# Mutating a minibinder against a PTS EIIB type-3 domain

The target is a PTS EIIB type-3 domain-containing protein from Bacillota.

Target sequence: MKILLVCYGGLSTSMLVNRMKTAVAESKNLRDKNIVIEAWGKEEYYEKLDDTRIIMLGPQVSMLQEEVKKVALDHGYDVPVVVIDKDHYGAMEAVPVLLAAFDAMKANKEQKGG

Starting minibinder: MTLREQLAQIEREVERAMEITGKKLRPADRAEFRMAALDFADGRLEASLLAFEGDDDKARELIRVFQDIKRRLEEILARQ

The two are predicted to dock like this:
């Protein structure tokens, strides 16, 4: 399963992705779940959607949320698209970002009935 | 309460325990807190996978997992 980040790129994004990979590898349970973490720019991400279960936007591209949801859906991916909390992104805090990703995936699976 | 409602409730209790514990966390307890947080992340992922199976035994297991994570966080907090 893929967690796809859409960002401007650069050092901060690379460090966050590496810290997320490290956190997954440290967890006995998460490392066995075949979690792939990739970051791509706004001109690239739509070619990288294979196996994507969630798209996370860097705070600097938060205005793209509706567009990215539509583009993903047009490619056959009905997945949550969420904006990374700017404080977690700025501090490169991997575990809060992972928690938010899985919360969004859980919410997407829950029925809206009732 | 349904099992889904119980699971949602204990998950919110873990979130609260993490927030409170994290604000007071001493350096010596960071590794233990990080492991509890990662176990919580795994539990959320597992909960997202249960949505269509209706498996009560797995839901009860996740409730127990989240209850244990909450206890671990409360023990860390008690040392602060």
């Amino acid at each position: 399963m893929k967690i796809l980040l859409v960002c401007y790129g650069g050092l901060s994004t690379s460090m966050l992705v590496n810290r997320m990979k490290t956190a997954v590898a440290e967890s006995k349970n998460l490392r066995d779940k075949n979690i792939v973490i990739e970051a791509w720019g706004k001109e690239e991400y739509y070619e990288k959607l294979d196996d994507t279960r969630i798209i996370m936007l860097g705070p600097q591209v938060s205005m793209l949320q509706e567009e990215v949801k539509k583009v993903a859906l047009d490619h056959g991916y009905d997945v949550p698209v969420v904006v990374i909390d700017k404080d977690h992104y700025g501090a490169m805090e991997a575990v809060p970002v992972l928690l938010a990703a899985f919360d969004a995936m859980k919410a997407n699976k829950e029925q809206k009935g009732g | 309460m349904t099992l889904r409602e119980q699971l949602a409730q204990i998950e919110r209790e873990v979130e609260r325990a993490m927030e409170i514990t994290g604000k007071k966390l001493r350096p010596a307890d960071r590794a233990e807190f990080r492991m509890a947080a990662l176990d919580f992340a795994d539990g959320r992922l597992e909960a997202s996978l249960l949505a269509f199976e209706g498996d009560d035994d797995k839901a009860r297991e996740l409730i127990r997992v989240f209850q244990d994570i909450k206890r671990r966080l409360e023990e860390i907090l008690a040392r602060q």

Every structure here is predicted, and every verdict on binding is computed from those structures rather than measured.

## R44L

R44, on the binder's second helix, forms a salt bridge with target D103, hydrogen-bonds to the backbone of target L99 and packs against L99 and F102. The mutation makes it a leucine. The predicted effect is a much looser hold on the target.

The mutant has no reliable bound position. Leucine can make neither the salt bridge nor the hydrogen bond, which probably accounts for the loss. The starting design remains the parent, the best design so far and the base for the next mutant.

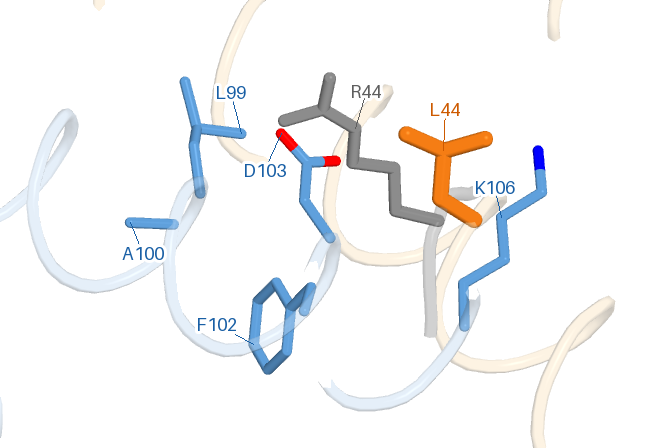
R44L beside target L99, A100, F102, D103 and K106, with the old side chain in gray, the new one in orange and target residues in blue. Each close-up shows one of several predicted models, with close polar atoms joined by dashes; the text goes by what most predictions agree on, which may be fewer bonds.

## M35N

Binder M35, also on helix 2, only grazes target E26. With asparagine in its place, the binder is predicted to bind far more loosely, so methionine stays.

No convincing complex emerges, which so faint a contact hardly explains. Asparagine is more polar and less suited to helices, so it may unsettle this stretch.

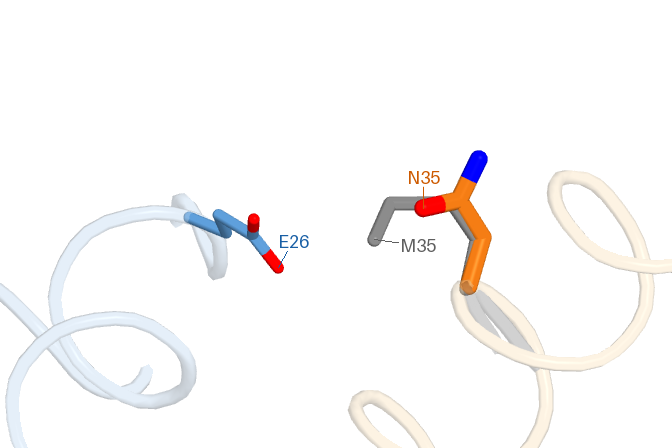
M35N near target E26, with the mutant laid onto the parent's pose.

## R34E and E46Q

Both of these helix 2 residues form salt bridges, R34 with target E26 and E46 with target K33. One mutation reverses a charge and the other removes one. The double mutant is expected to bind more strongly than the parent, and it takes over that role.

The binder shifts on the target. Its E34 rests against target V95, close to the like charge of E93, while its Q46 only brushes K33. Binder R30 gains a salt bridge with target E93, and binder M35 settles against target E26 and S27. On helix 1, E11 loses its salt bridge with target K106 but also escapes the negative charge of D103. The new arrangement plausibly outweighs the lost bridges, though neither mutation can be credited alone.

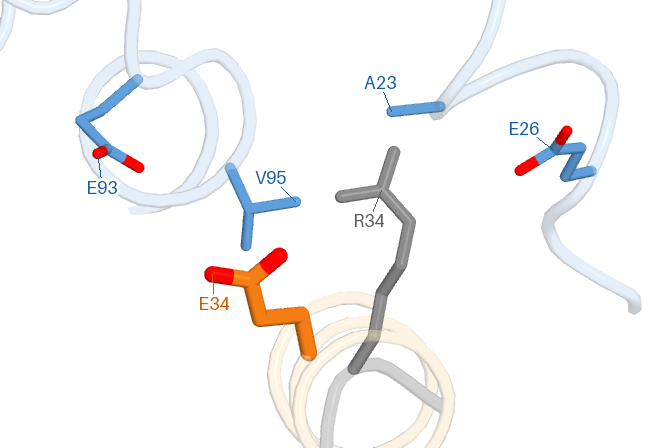
R34E with target A23, E26, E93 and V95.

## E34L and R44S

In the new parent, binder E34 lies against target V95 near E93, and binder R44 leans on target K106. Changing them to leucine and serine loosens the modelled grip drastically, and neither mutation is kept.

The mutant cannot be placed with confidence. Losing R44 is a reasonable suspect given R44L, but E34L could contribute too.

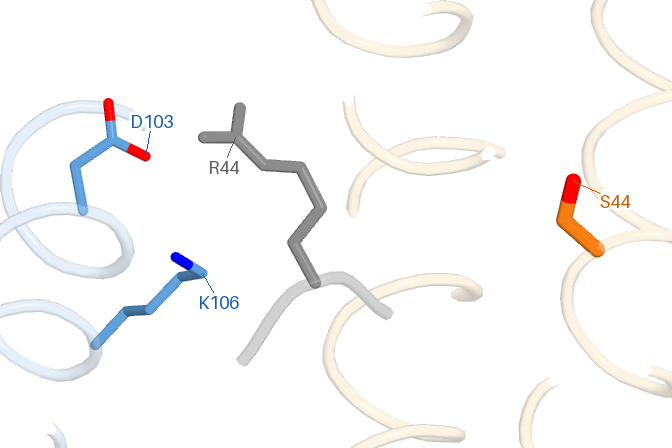
R44S near target D103 and K106, with the mutant laid onto the parent's pose.

## D42T

D42, midway along binder helix 2, touches target L30 and F102 and makes a salt bridge with K33. With threonine here, predicted binding is far weaker, and the parent stands.

The bound position becomes uncertain. Threonine has no charge to offer the lysine, and its branching near the backbone may also strain the helix.

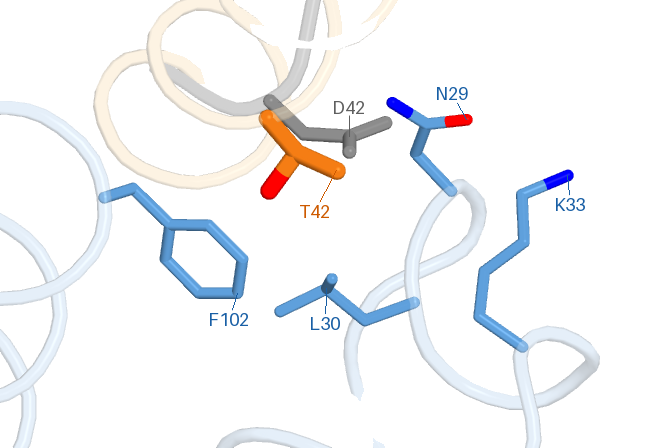
D42T with target N29, L30, K33 and F102.

## S48A

Farther along helix 2, binder S48 makes only glancing contact with target K106 and E110. The S48A mutant is predicted to bind more strongly than the parent, and it is carried forward.

Alanine skims the same residues, plus target K109. With so little change in contact, a likely reason is that alanine stabilizes a helix better than serine while taking up no more room.

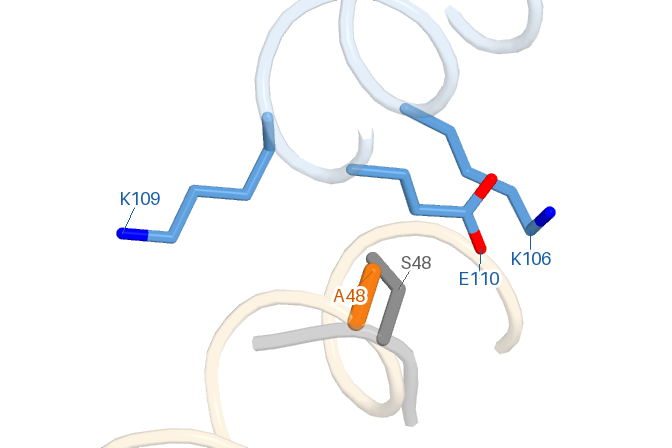
S48A with target K106, K109 and E110.

## A17V

A17 sits on binder helix 1 and has no lasting contact with the target. The change is to valine, and the computed hold is tighter. V17 joins the parent.

Valine makes no steady contact either, and binder D39 loses a hydrogen bond to target N29, so the interface does not explain the gain. The larger side chain may improve packing within the binder.

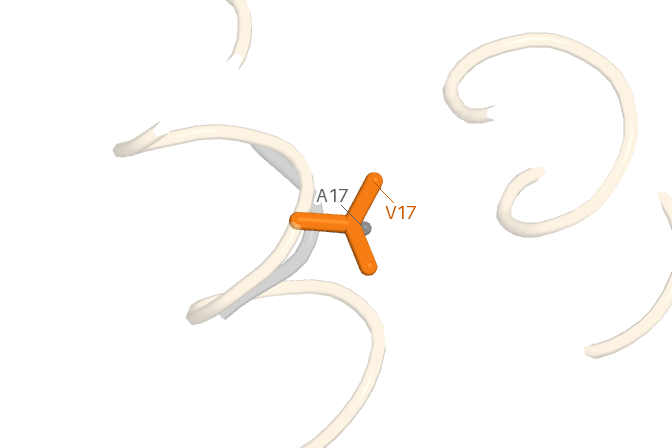
A17V, with no target residue close enough to draw.

## A48I

Binder A48 lightly touches target K106, K109 and E110. With isoleucine there, the binder is predicted to attach much more loosely, so alanine is retained.

No well-defined complex forms in the model. A bulky, branched side chain may crowd the facing target helix, and it also favors a helical backbone less than alanine does.

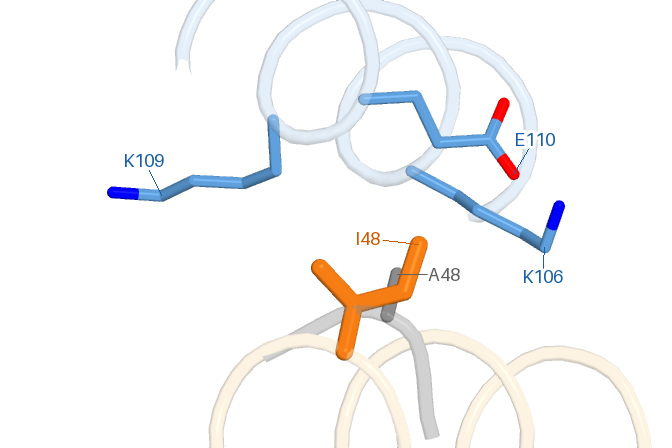
A48I with target K106, K109 and E110.

## M18Y and L50A

Neither M18 on binder helix 1 nor L50 on helix 2 consistently touches the target in the parent. A mutant with tyrosine and alanine at these positions is expected to show much weaker binding, and it is set aside.

The new residues also stay off the target, yet binder L38 and D42 both lose their packing against target F102. Altered packing inside the binder may be passed on to the interface, though either mutation could be responsible.

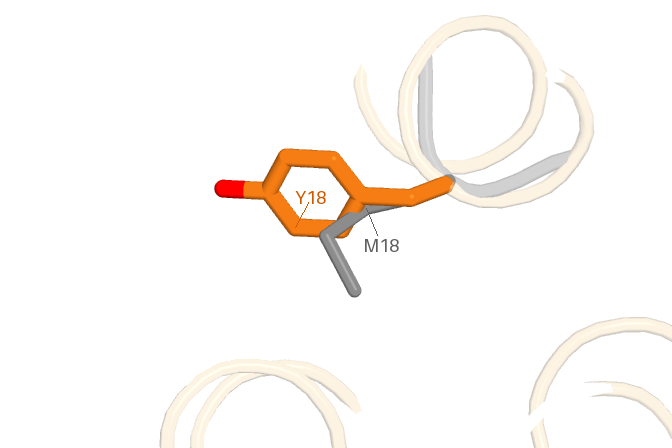
M18Y, with the parent laid onto the mutant's pose and no target residue close enough to draw.

## L49Y

Binder L49, late in helix 2, rests against target K109. Swapping it for tyrosine makes the predicted hold far looser, and leucine stays.

The tyrosine touches target L30, K33, I35 and F102, but with the binder docked differently. The ring may find that patch at the expense of the parent's overall fit.

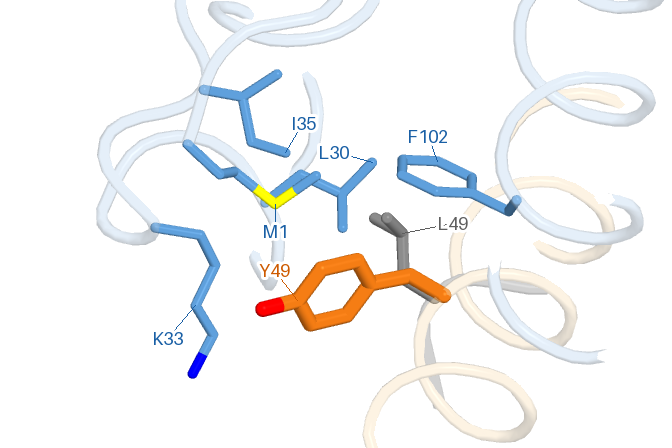
L49Y with target M1, L30, K33, I35 and F102, with the parent laid onto the mutant's pose.

## F52L

A turn farther on, binder F52 packs against target K109 and G113. As for leucine here, the model has it binding much more loosely, so the parent is unchanged.

L52 makes no steady target contact, and binder L38 loses its packing on target L99. That disturbance in the middle of the interface may matter more than the missing ring contacts.

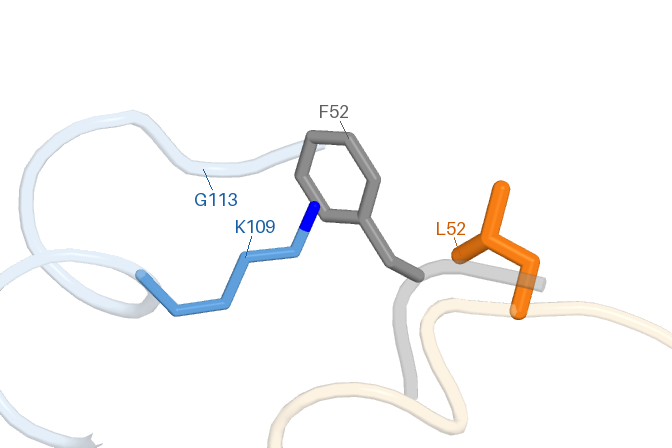
F52L with target K109 and G113.

## E75A

E75 lies on binder helix 3, without any regular target contact. The E75A mutant is expected to bind on par with the parent, and it is not adopted.

Alanine stays clear of the target too, so this charge seems to contribute little.

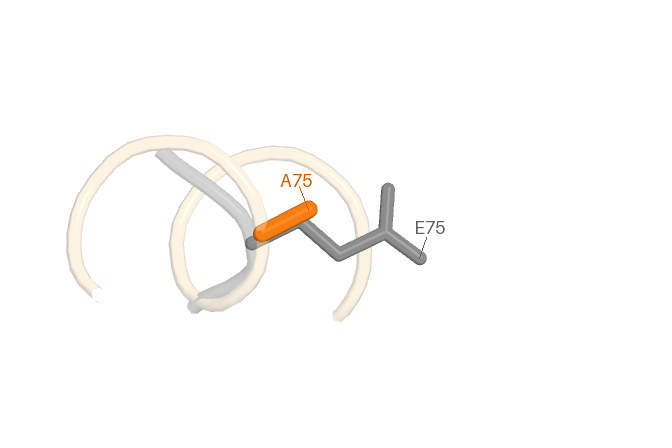
E75A, with no target residue close enough to draw.

## A48S

This mutation returns binder A48, which skims target K106, K109 and E110, to serine, now with V17 present. The predicted hold is much looser, and alanine stays.

Serine does pack against target K106, but extra contact evidently is not enough. Alanine has now outdone both serine and isoleucine, suggesting a position that needs a small, helix-favoring residue.

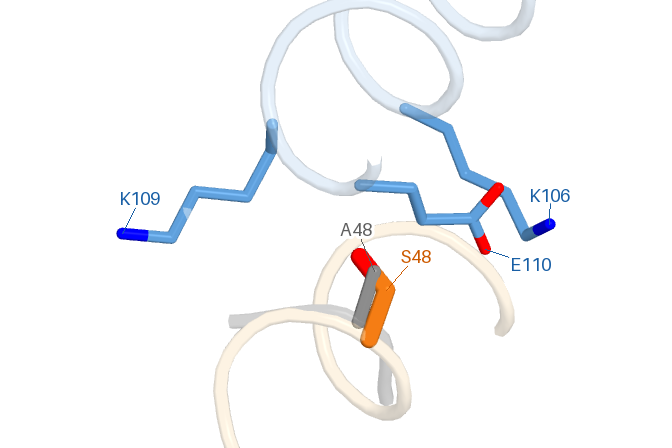
A48S with target K106, K109 and E110.

## E34I

Binder E34 touches target V95 and sits near the negative charge of target E93. With isoleucine in its place, the binder is predicted to bind far more loosely, so glutamate is kept.

The model finds no dependable docking, even though the mutation removes an apparent repulsion. E34 may help position binder R30, a turn away, or simply suit an exposed helical site. Either would also fit the earlier mutant containing E34L.

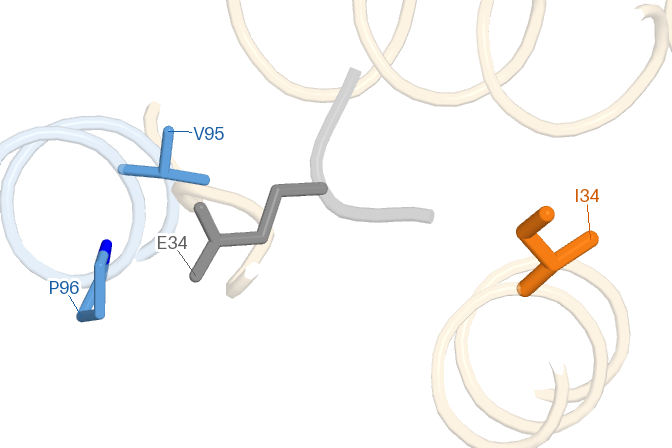
E34I near target V95 and P96, with the mutant laid onto the parent's pose.

## R30M

Binder R30, early in helix 2, forms a salt bridge with target E93. The R30M mutant is expected to show far weaker binding than the parent, and it is dropped.

Its placement on the target is unresolved. Methionine keeps much of arginine's length but none of its charge, pointing to the salt bridge as an anchor.

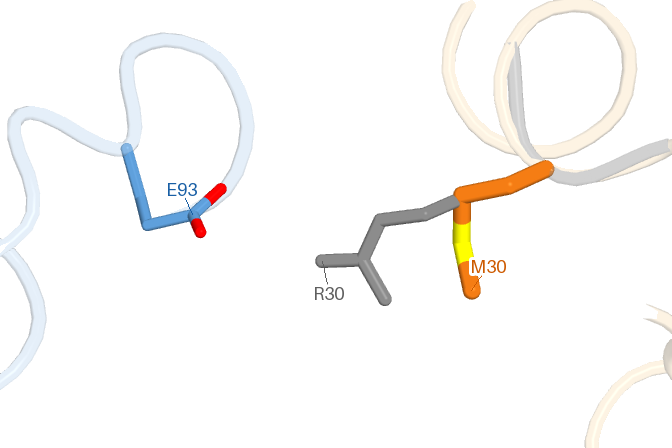
R30M near target E93, with the mutant laid onto the parent's pose.

## F52P

Binder F52, lying against target K109 and G113, now becomes proline. The computed hold is neither tighter nor looser, and the parent keeps phenylalanine.

Proline, like leucine, has no lasting target contact, so the ring's contacts appear dispensable. They do not explain why proline is tolerated and leucine is not, although the loss of binder L38's contact with target L99 in F52L offers a clue.

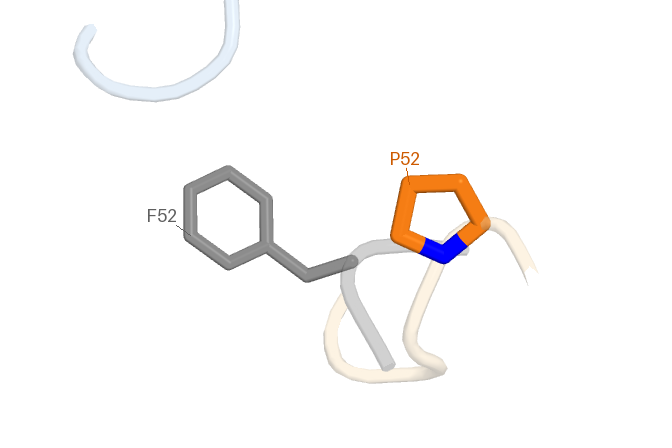
F52P, with the parent laid onto the mutant's pose and no target residue close enough to draw.

## V65T

V65, on binder helix 3, just reaches target N29. With threonine, similar in shape but polar, predicted binding is much looser, and valine remains.

T65 still grazes target N29, but binder L38 again loses contact with target L99. The hydroxyl may disturb hydrophobic packing between the binder's helices and so shift helix 2.

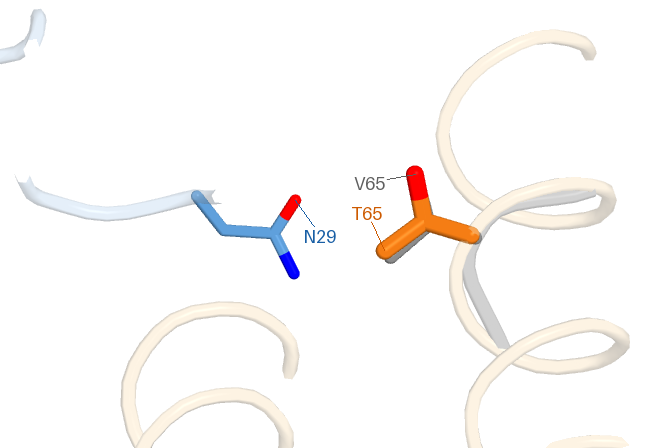
V65T with target N29.

## The final design

The best design overall carries R34E, E46Q, S48A and A17V. It has a confidently modelled interface and is predicted to bind far better than the starting design.

Final sequence: MTLREQLAQIEREVERVMEITGKKLRPADRAEFEMAALDFADGRLQAALLAFEGDDDKARELIRVFQDIKRRLEEILARQ

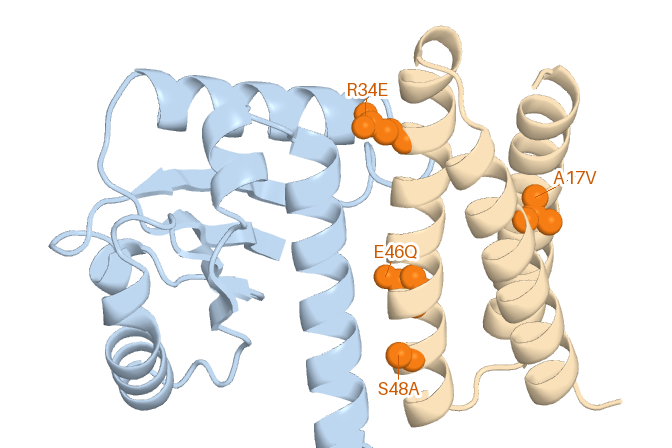
The final complex, with the target in pale blue, the binder in pale orange and the side chains that differ from the start as orange spheres.

## What this target wants from a binder

The predictions favor a single binding helix with a hydrophobic center. Binder L38 lies against target A23, L30, L98, L99 and F102, and several much poorer mutants lose part of that packing. Binder M35, A37, A41 and L45 extend the nonpolar face, and L49 reaches target K109. Of these, only positions 35 and 49 are tested directly, favoring methionine over asparagine and leucine over tyrosine.

Around that center, the models favor complementary charges: binder R30 with target E93, binder D42 with target K33, and binder R44 with target D103. Binder D39 adds a hydrogen bond to target S27. Elsewhere on the binder, they prefer glutamate at 34, a small alanine at 48 and valine at 17 and 65, where the benefit is probably structural.

The predictions argue against neutralizing the salt-bridging residues, putting a branched hydrophobic side chain at 34, or adding bulk at 48 or 49. They also advise care away from the interface, where a mutation can weaken the central packing without ever touching the target.